Client: The target is a tail assembly chaperone, or possibly one domain of it: MAAKNATPYVHIVEIEGVEKKINLKPFGSVPSGVIRRNRKNPEEGMWEIFEWGAVSEADLAVFDELPLTEVEDLFTAWQEAGQVTVGE

The starting nanobody, numbered sequentially along its chain, is: QVQLQESGGGLVQAGGSLRLSCAASGNVDNIFGMGWYRQAPGKEREFVAGIRPLTSRYADSVKGRFTISRDNAKNTVYLQMNSLKPEDTAVYYCAAKYLVGTDLYWGQGTQVTVSS

This is the structural model for those sequences.
């Protein structure tokens, strides 16, 4: 289990001239069940990972305003930021 | 691990078209993205086009000429290449990324040669 107090990943976006935030739990904490249950449907896997990762409903509300290209780019960036160094 | 097999390369005159295919086999569960890169002699491998569940992306140099598509039932992605130019000459590699993980998995490549 990842550290309980790990800092959220913060995505900042401008929506209609207003800066807003999406706070996501550290990617490395994603439960294995989310991955296993969706192994045949990676699109649904991505959605379930975002639903798990959003710290609050307010974060999902901002998320729901994102363009689809930004959603998939966010998923990649979030995962890269949470990648644990294995060579240690 | 996923295994990727490219096909459809060959020799074509400038202005012509080719369609590349990439069939995925082996561990095809949780494939999130697939795409195409290319490498010309003496150059670095560069991104060409990619397809993810919601969107497709293209390098600026190929926008409007190349189209990526996917047949999920066959675990196959395609690259339709139109209006080919000599500068499109390269080995084209298929790449795949799983839902979780940052690694790209590569095919062995297929040669595309565009003659003037």
């Amino acid at each position: 289990m990842a550290a309980k107090n790990a800092t959220p990943y913060v995505h900042i976006v401008e929506i209609e001239g207003v800066e807003k935030k999406i706070n996501l739990k550290p990617f490395g904490s994603v439960p294995s069940g989310v991955i296993r249950r969706n192994r045949k449907n990676p699109e649904e896997g991505m959605w379930e990972i975002f639903e798990w990762g959003a710290v609050s409903e307010a974060d999902l509300a901002v998320f729901d305003e994102l363009p689809l290209t930004e959603v998939e780019d966010l998923f990649t960036a979030w995962q890269e930021a949470g990648q644990v160094t294995v060579g240690e | 691990q996923v295994q990727l097999q490219e096909s459809g390369g060959g020799l074509v005159q400038a202005g012509g078209s080719l369609r590349l295919s990439c069939a995925a086999s082996g561990n095809v569960d949780n494939i999130f993205g697939m795409g195409w890169y290319r490498q010309a002699p003496g150059k670095e491998r560069e991104f060409v086009a990619g397809i993810r569940p919601l969107t497709s992306r293209y390098a600026d140099s190929v926008k409007g000429r190349f189209t990526i598509s996917r047949d999920n039932a066959k675990n196959t992605v395609y690259l339709q290449m139109n209006s080919l130019k000599p500068e499109d000459t390269a080995v084209y590699y298929c790449a795949a990324k799983y839902l979780v993980g940052t690694d790209l998995y590569w095919g062995q490549g297929t040669q595309v040669t565009v003659s003037s």

Consultant: All structures and outcomes here are computed, with each effect drawn from a comparison of predicted interfaces rather than from a measurement.

Client: The first step is R52Y+L54K+T55R+V100Y in the nanobody. How does it fare?

Consultant: It ranks far lower than the start, which remains the working design. No reliable complex is predicted, so there are no new contacts to read. In CDR2, the original R52 forms salt bridges with target E72 and D73, while L54 rests against target M46, W47 and L68. Losing that charge pairing and hydrophobic fit could be costly, but the mutations cannot be judged separately.

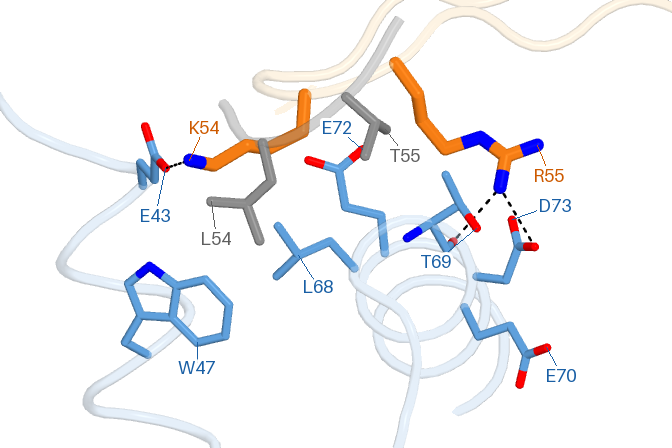
L54K and T55R near target W47, L68, T69 and E72, with old side chains gray, new ones orange and target residues blue. In every panel, a dashed line is a polar contact in that particular model; the text follows the consensus of the predictions, so the two can differ.

Client: What about L54Y+V100Y?

Consultant: That ranks lower. Y54 keeps the leucine's contacts and adds a hydrogen bond to target W47. In CDR3, Y100 touches target I35 but loses the valine's contact with target F27, and binder T102 loses its hydrogen bond to target Q83. The larger rings may fit less comfortably, though either could be responsible.

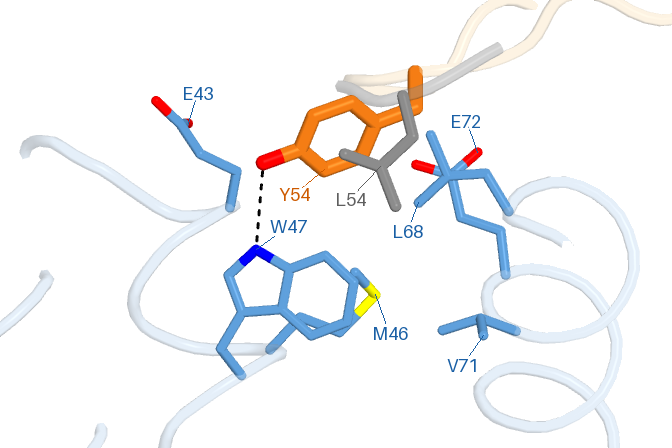
L54Y beside target E43, M46, W47, L68 and E72.

Client: And P53L+T55K+V100A+T102P?

Consultant: The design ranks far lower. L53 extends the proline's contact with target E43 to P42 and M46. However, K55 lacks the threonine's side-chain hydrogen bond to target E72, A100 no longer reaches target F27, and P102 cannot make the threonine's hydrogen bond to target Q83. Which loss matters is unclear.

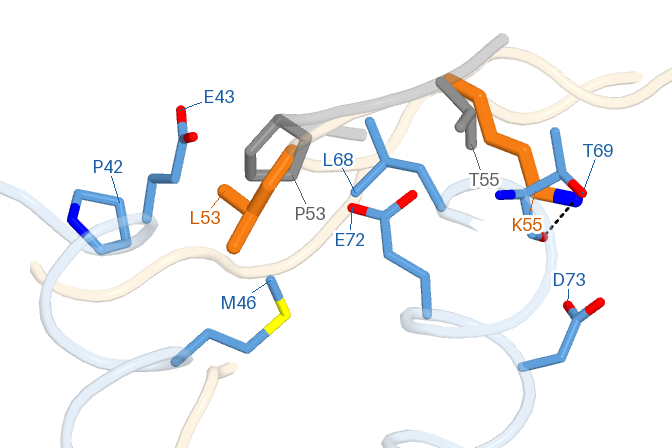
T55K and P53L near target P42, M46, T69 and E72.

Client: How does F32W+R52K+P53W+G101Q do?

Consultant: It also ranks far lower, and the prediction fails to settle on a complex. In the working design, F32 in CDR1 lies against target M46 and F75, P53 touches target E43, and the backbone of G101 hydrogen-bonds to target Q79. Enlarging all of these may crowd the interface, and lysine may not reproduce the arginine's bonds at 52.

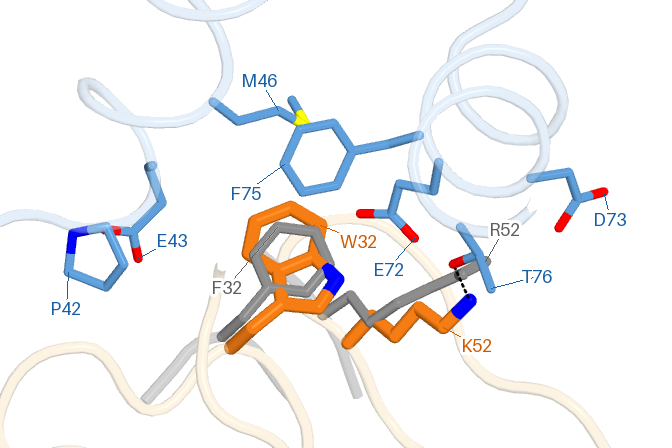
F32W and R52K near target M46, E72, D73 and F75.

Client: Next is T55R+K97S.

Consultant: This ranks higher and becomes the working design. Residue 55 trades its hydrogen bonds to target E72 for a salt bridge with target D73 and a hydrogen bond to the backbone of target T69. In CDR3, K97 only grazes target Q79, and S97 makes no lasting contact. Arginine plausibly suits this acidic patch, but removing a little-used lysine could matter too, so the credit is shared.

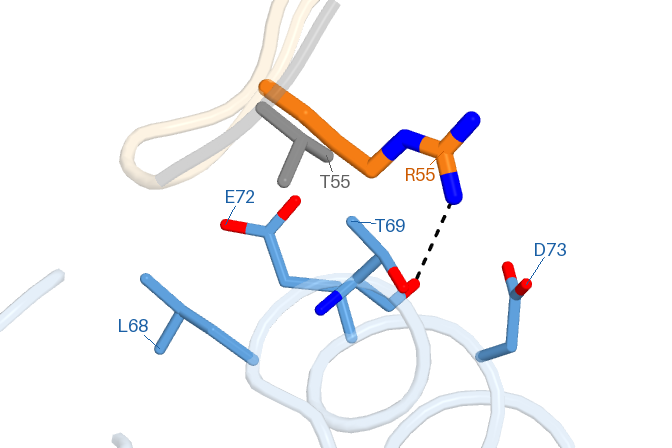
T55R beside target L68, T69, E72 and D73.

Client: What does L99M do by itself?

Consultant: It ranks far lower, with no dependable placement on the target. L99 sits against target G45, M46, I49 and F75, while its backbone hydrogen-bonds to target Q79. Methionine is also hydrophobic, but unbranched and more flexible. The result suggests that this spot is sensitive to shape, at least with the present neighbors.

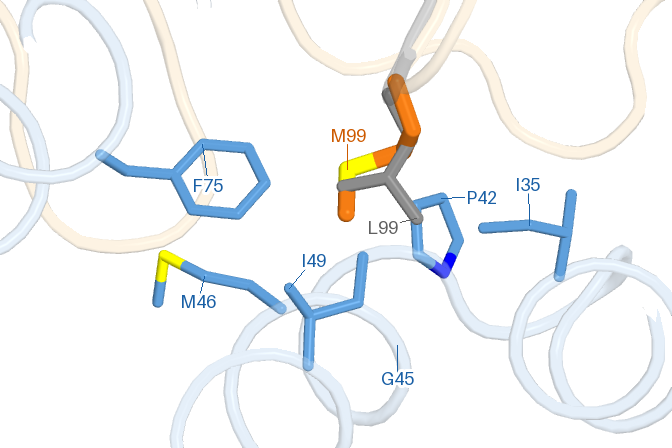
L99M, laid onto the earlier design's pose, near target G45, M46, I49 and F75.

Client: And P53V+V100L?

Consultant: The pair ranks far lower. V53 adds contacts with target P42 and M46 and a backbone hydrogen bond to target E72. L100 reaches target V30 as well as F27 and I35. Binder F32 shifts from target P42 and E72 to F75. These contacts do not explain so large a drop.

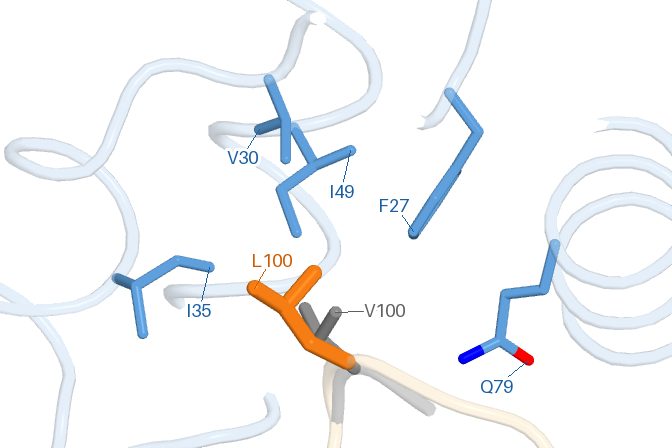
V100L beside target F27, V30 and I35.

Client: What happens with V100T alone?

Consultant: It ranks higher, so T100 joins R55 and S97 in the working design. Threonine keeps the contact with target I35 and gives up target F27, while binder F32 regains target F75. Threonine has nearly the shape of valine, with a hydroxyl replacing a methyl. The position may prefer a small, partly polar side chain, although no new hydrogen bond appears to confirm that.

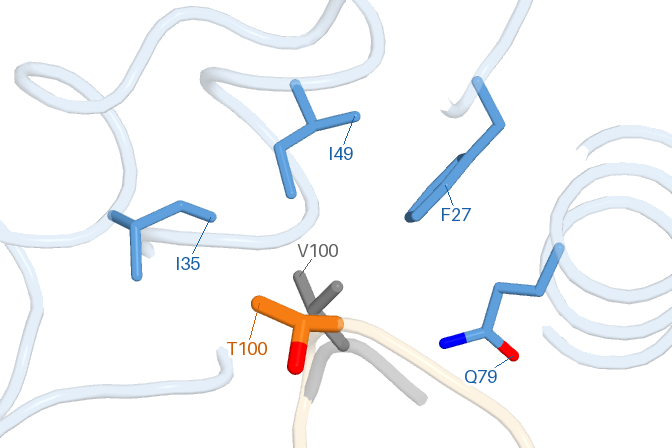
V100T near target F27, I35, I49 and Q79.

Client: How about P53L+R57K?

Consultant: That combination ranks far lower. K57 forms a salt bridge with target D73, where R57 has no stable contact in the working design, and L53 adds target M46 and E72. But binder L54 loses target M46 and W47. The new leucine may be displacing its neighbor from a useful hydrophobic site.

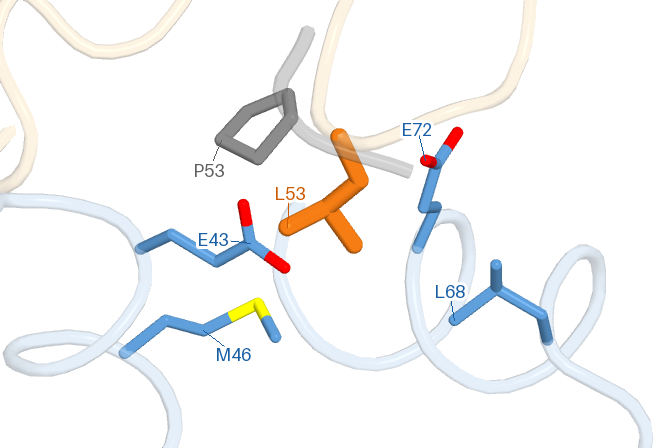
P53L beside target E43, M46, L68 and E72.

Client: And S97R+L99M?

Consultant: Again the design ranks far lower. R97 hydrogen-bonds to target T76 and Q79, which the serine does not reach. M99 gains target P42 but loses the leucine's contact with target I49. Since L99M fares badly alone in a similar design, the arginine need not be at fault, but its new bonds do not rescue the pair.

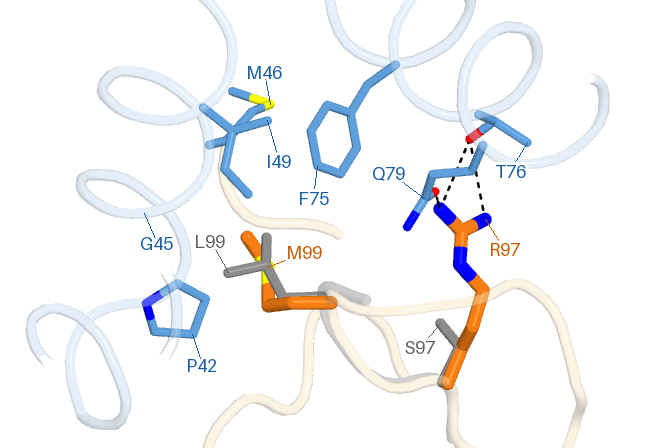
L99M and S97R near target P42, M46, F75, T76 and Q79.

Client: What about P53L+L54G+T100F+G101S?

Consultant: It ranks lower. Glycine at 54 gives up the leucine's packing against target M46, W47, L68, V71 and E72, and L53 covers only part of that surface. F100 touches only target I35, as threonine does, and S101 hydrogen-bonds to target Q83 instead of Q79. The vacated hydrophobic site is a plausible cost, though nothing isolates it.

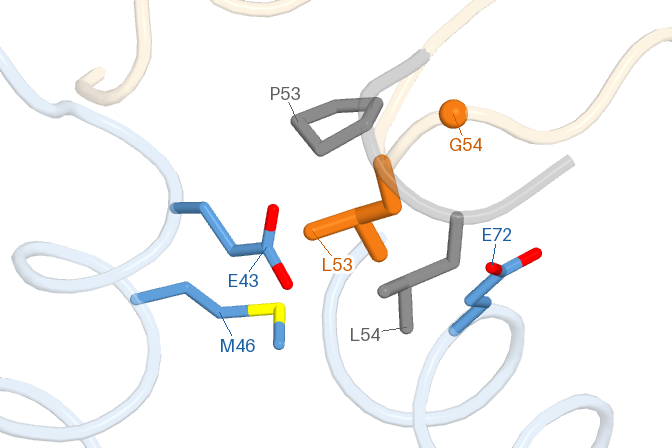
L54G and P53L near target E43, M46 and E72, with the old binder laid onto the new pose.

Client: How does R55T+T102P compare?

Consultant: It ranks about level, and the working design stays as it is. T55 restores the hydrogen bonds to target E72, and binder R57 pairs with target D73 again. P102 packs against target Q79, E80 and Q83. The threonine's hydrogen bond to target Q83 goes, but binder D103 supplies one, and the backbone of binder Y98 bonds to target Q79. The exchanges seem to balance, so arginine at 55 looks dispensable.

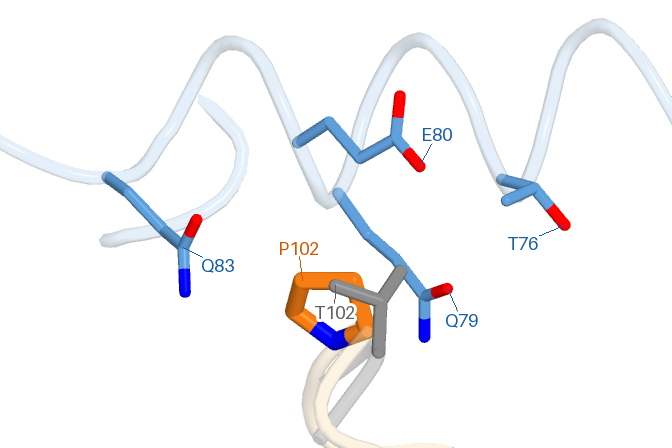
T102P beside target Q79, E80 and Q83.

Client: And V28T+R52G+R55T+T102V?

Consultant: This one ranks lower. Residue 28 in CDR1 makes no consistent contact either way. T55 again bonds to target E72, and V102 packs against target Q79, E80 and Q83 without the threonine's hydrogen bond. The clearest loss is at 52, where glycine gives up salt bridges with target E72 and D73 and a hydrogen bond to target T76. That is the likeliest cause, though unproven.

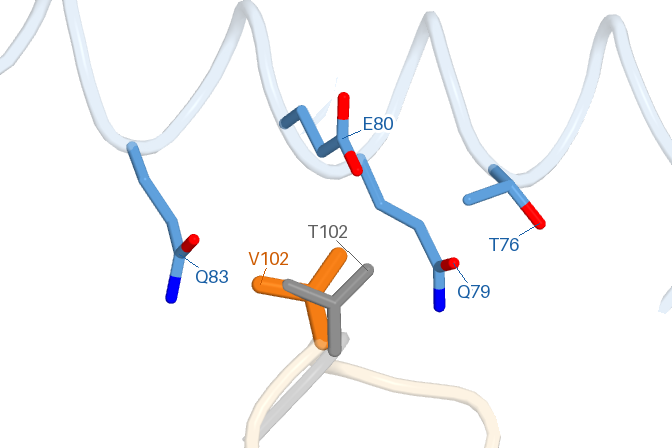
T102V beside target Q79, E80 and Q83.

Client: What comes of P53L+R55T+T100I+T102P?

Consultant: The result ranks lower. L53 adds target P42 and M46, T55 bonds to target E72, and I100 regains target F27. Meanwhile, P102 touches only target Q83, and binder F32 loses target P42 and M46. Because R55T+T102P is neutral, the cost appears to come from adding P53L, T100I or both.

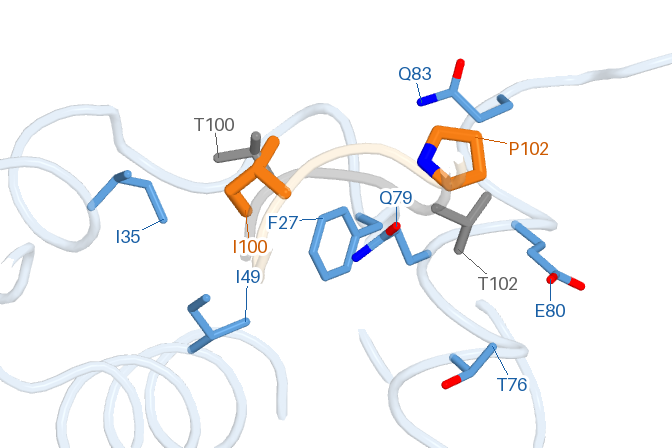
T102P and T100I near target F27, I35, Q79, E80 and Q83.

Client: And P53M+L99F?

Consultant: It ranks far lower, and no trustworthy binding arrangement emerges. In the working design, P53 touches target E43 and L99 lies against target G45, M46, I49 and F75. A rigid aromatic ring may be too bulky at 99, but the methionine at 53 could equally be responsible.

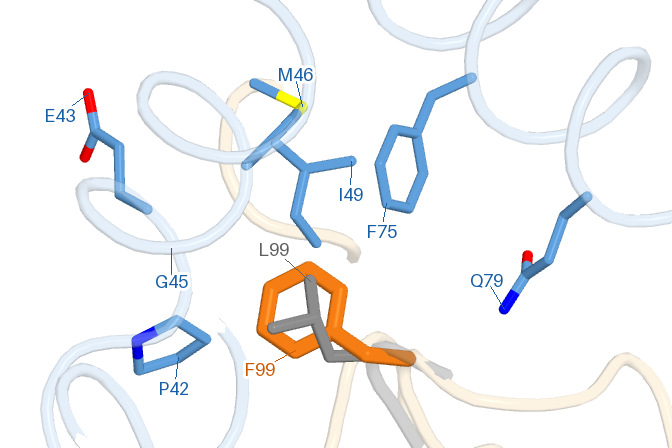
L99F near target G45, M46, I49 and F75.

Client: What does P53L do on its own?

Consultant: Alone, it ranks far lower. L53 keeps target E43 and gains M46, while binder L54 loses target M46 and V71 and its backbone hydrogen bond to target E72. Binder R55 now pairs with target E72. With these neighbors, replacing the rigid proline seems to rearrange CDR2 at the expense of L54.

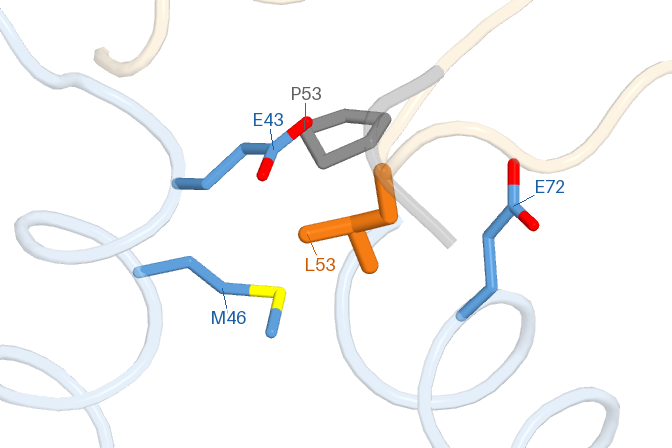
P53L beside target E43, M46 and E72.

Client: How about P53L+R55T+L99M+T102P?

Consultant: That ranks higher, and all these mutations enter the working design. L53 packs against target P42 and M46. The backbones of binder residues 53, 54 and 55 all hydrogen-bond to target E72, as does the T55 side chain. M99 exchanges target G45 and I49 for P42, keeping M46 and F75. P102 lies against target Q79, E80 and Q83, and the backbone of binder Y98 bonds to target Q79.

P53L and L99M each fare badly alone, and R55T+T102P is neutral, so the gain seems to depend on the combination. Perhaps T55 keeps CDR2 seated on target E72 while L53 and M99 share the surface around target P42 and M46.

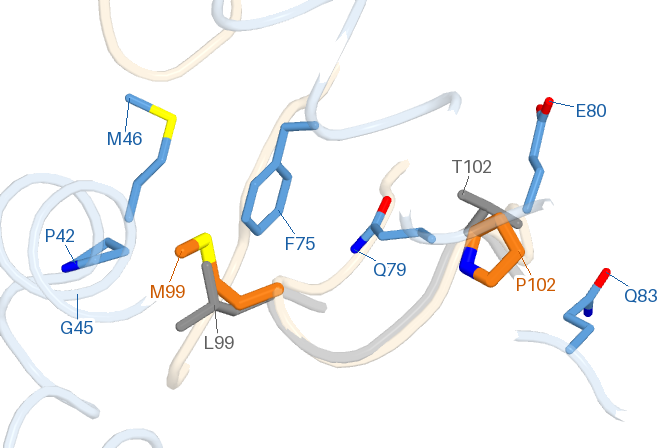
L99M and T102P near target P42, M46, F75, Q79, E80 and Q83.

Client: And N30D+T100V+G101S+P102V?

Consultant: The design ranks far lower. In CDR1, D30 keeps the backbone hydrogen bond to target R39 but loses the asparagine's packing against it. V100 regains target F27, S101 and V102 preserve their predecessors' contacts, and binder Y98 loses its backbone bond to target Q79. Undoing V100T may contribute, as may a more flexible CDR3, but these modest contact changes hardly account for the size of the drop.

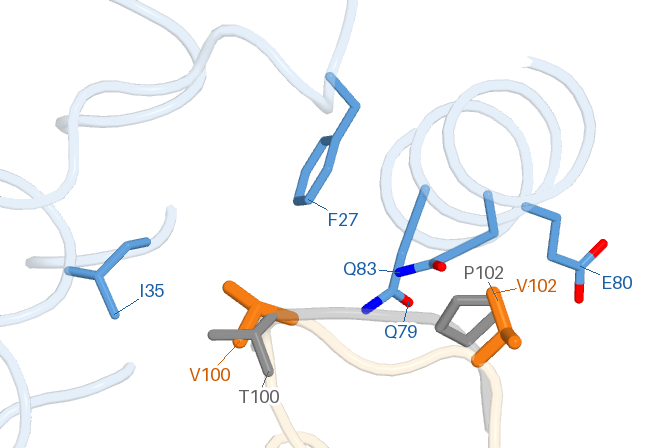
P102V and T100V near target F27, I35, Q79, E80 and Q83.

Client: What about L53K?

Consultant: It ranks far lower, with no credible complex predicted. L53 packs against target P42 and M46, and lysine would bring a charge to that hydrophobic contact. This is probably unfavorable despite the nearby target glutamates.

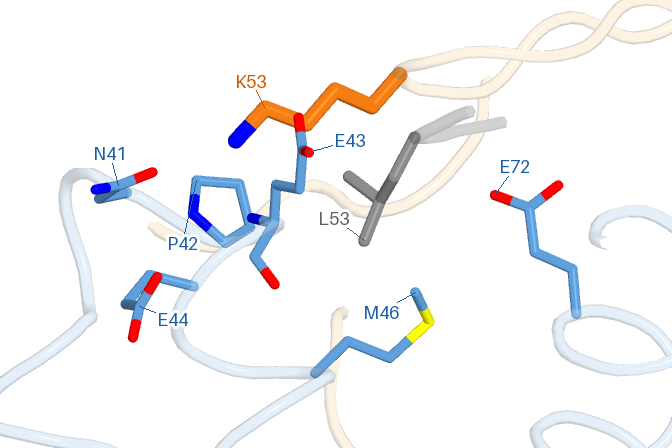
L53K, laid onto the earlier design's pose, near target P42, E43, M46 and E72.

Client: Which design is best overall?

Consultant: The one carrying P53L+K97S+L99M+V100T+T102P, with residue 55 back to threonine. It ranks far higher than the start, and its interface is predicted with confidence.

Its sequence is: QVQLQESGGGLVQAGGSLRLSCAASGNVDNIFGMGWYRQAPGKEREFVAGIRLLTSRYADSVKGRFTISRDNAKNTVYLQMNSLKPEDTAVYYCAASYMTGPDLYWGQGTQVTVSS

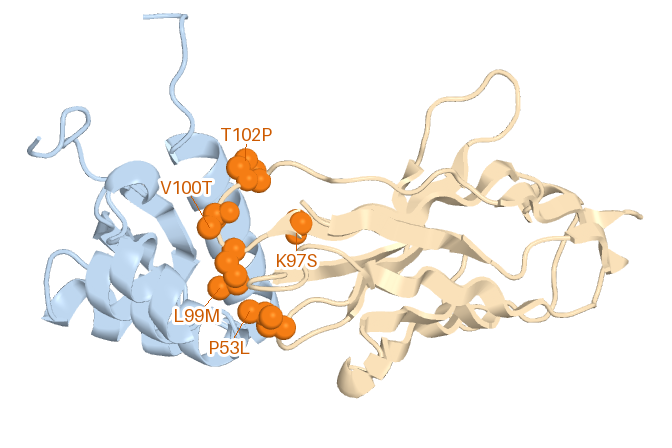
The whole final complex, with the target pale blue, the binder pale orange and side chains that differ from the start as orange spheres.

Client: So what does this target want from a binder?

Consultant: The predictions favor hydrophobic packing around target M46, flanked by polar anchors. Binder L54 covers target M46, W47 and L68, while L53 and M99 meet target P42 and M46, and F32 joins M99 on target F75. Leucine at 53 and methionine at 99 are favored only together, alongside T55 and P102.

On the acidic patch, the favored design has R52 pairing with target E72 and D73, R57 pairing with D73, and T55 and the CDR2 backbone hydrogen-bonding to E72. In CDR1, D29 and N30 engage target R39 and K40. In CDR3, the backbones of Y98, M99 and G101 bond to target Q79, and P102 rests against target Q79, E80 and Q83. Small, polar threonine is favored at 100, beside target I35, and serine is retained at 97.

The predictions argue against lysine at 53 and against introducing L53 or M99 singly. Designs that replace R52 or L54, or put bulky side chains at 100, also rank lower, though always with other mutations present. Extra contacts alone are a poor guide here, and the favored side chains are those that fit with their neighbors.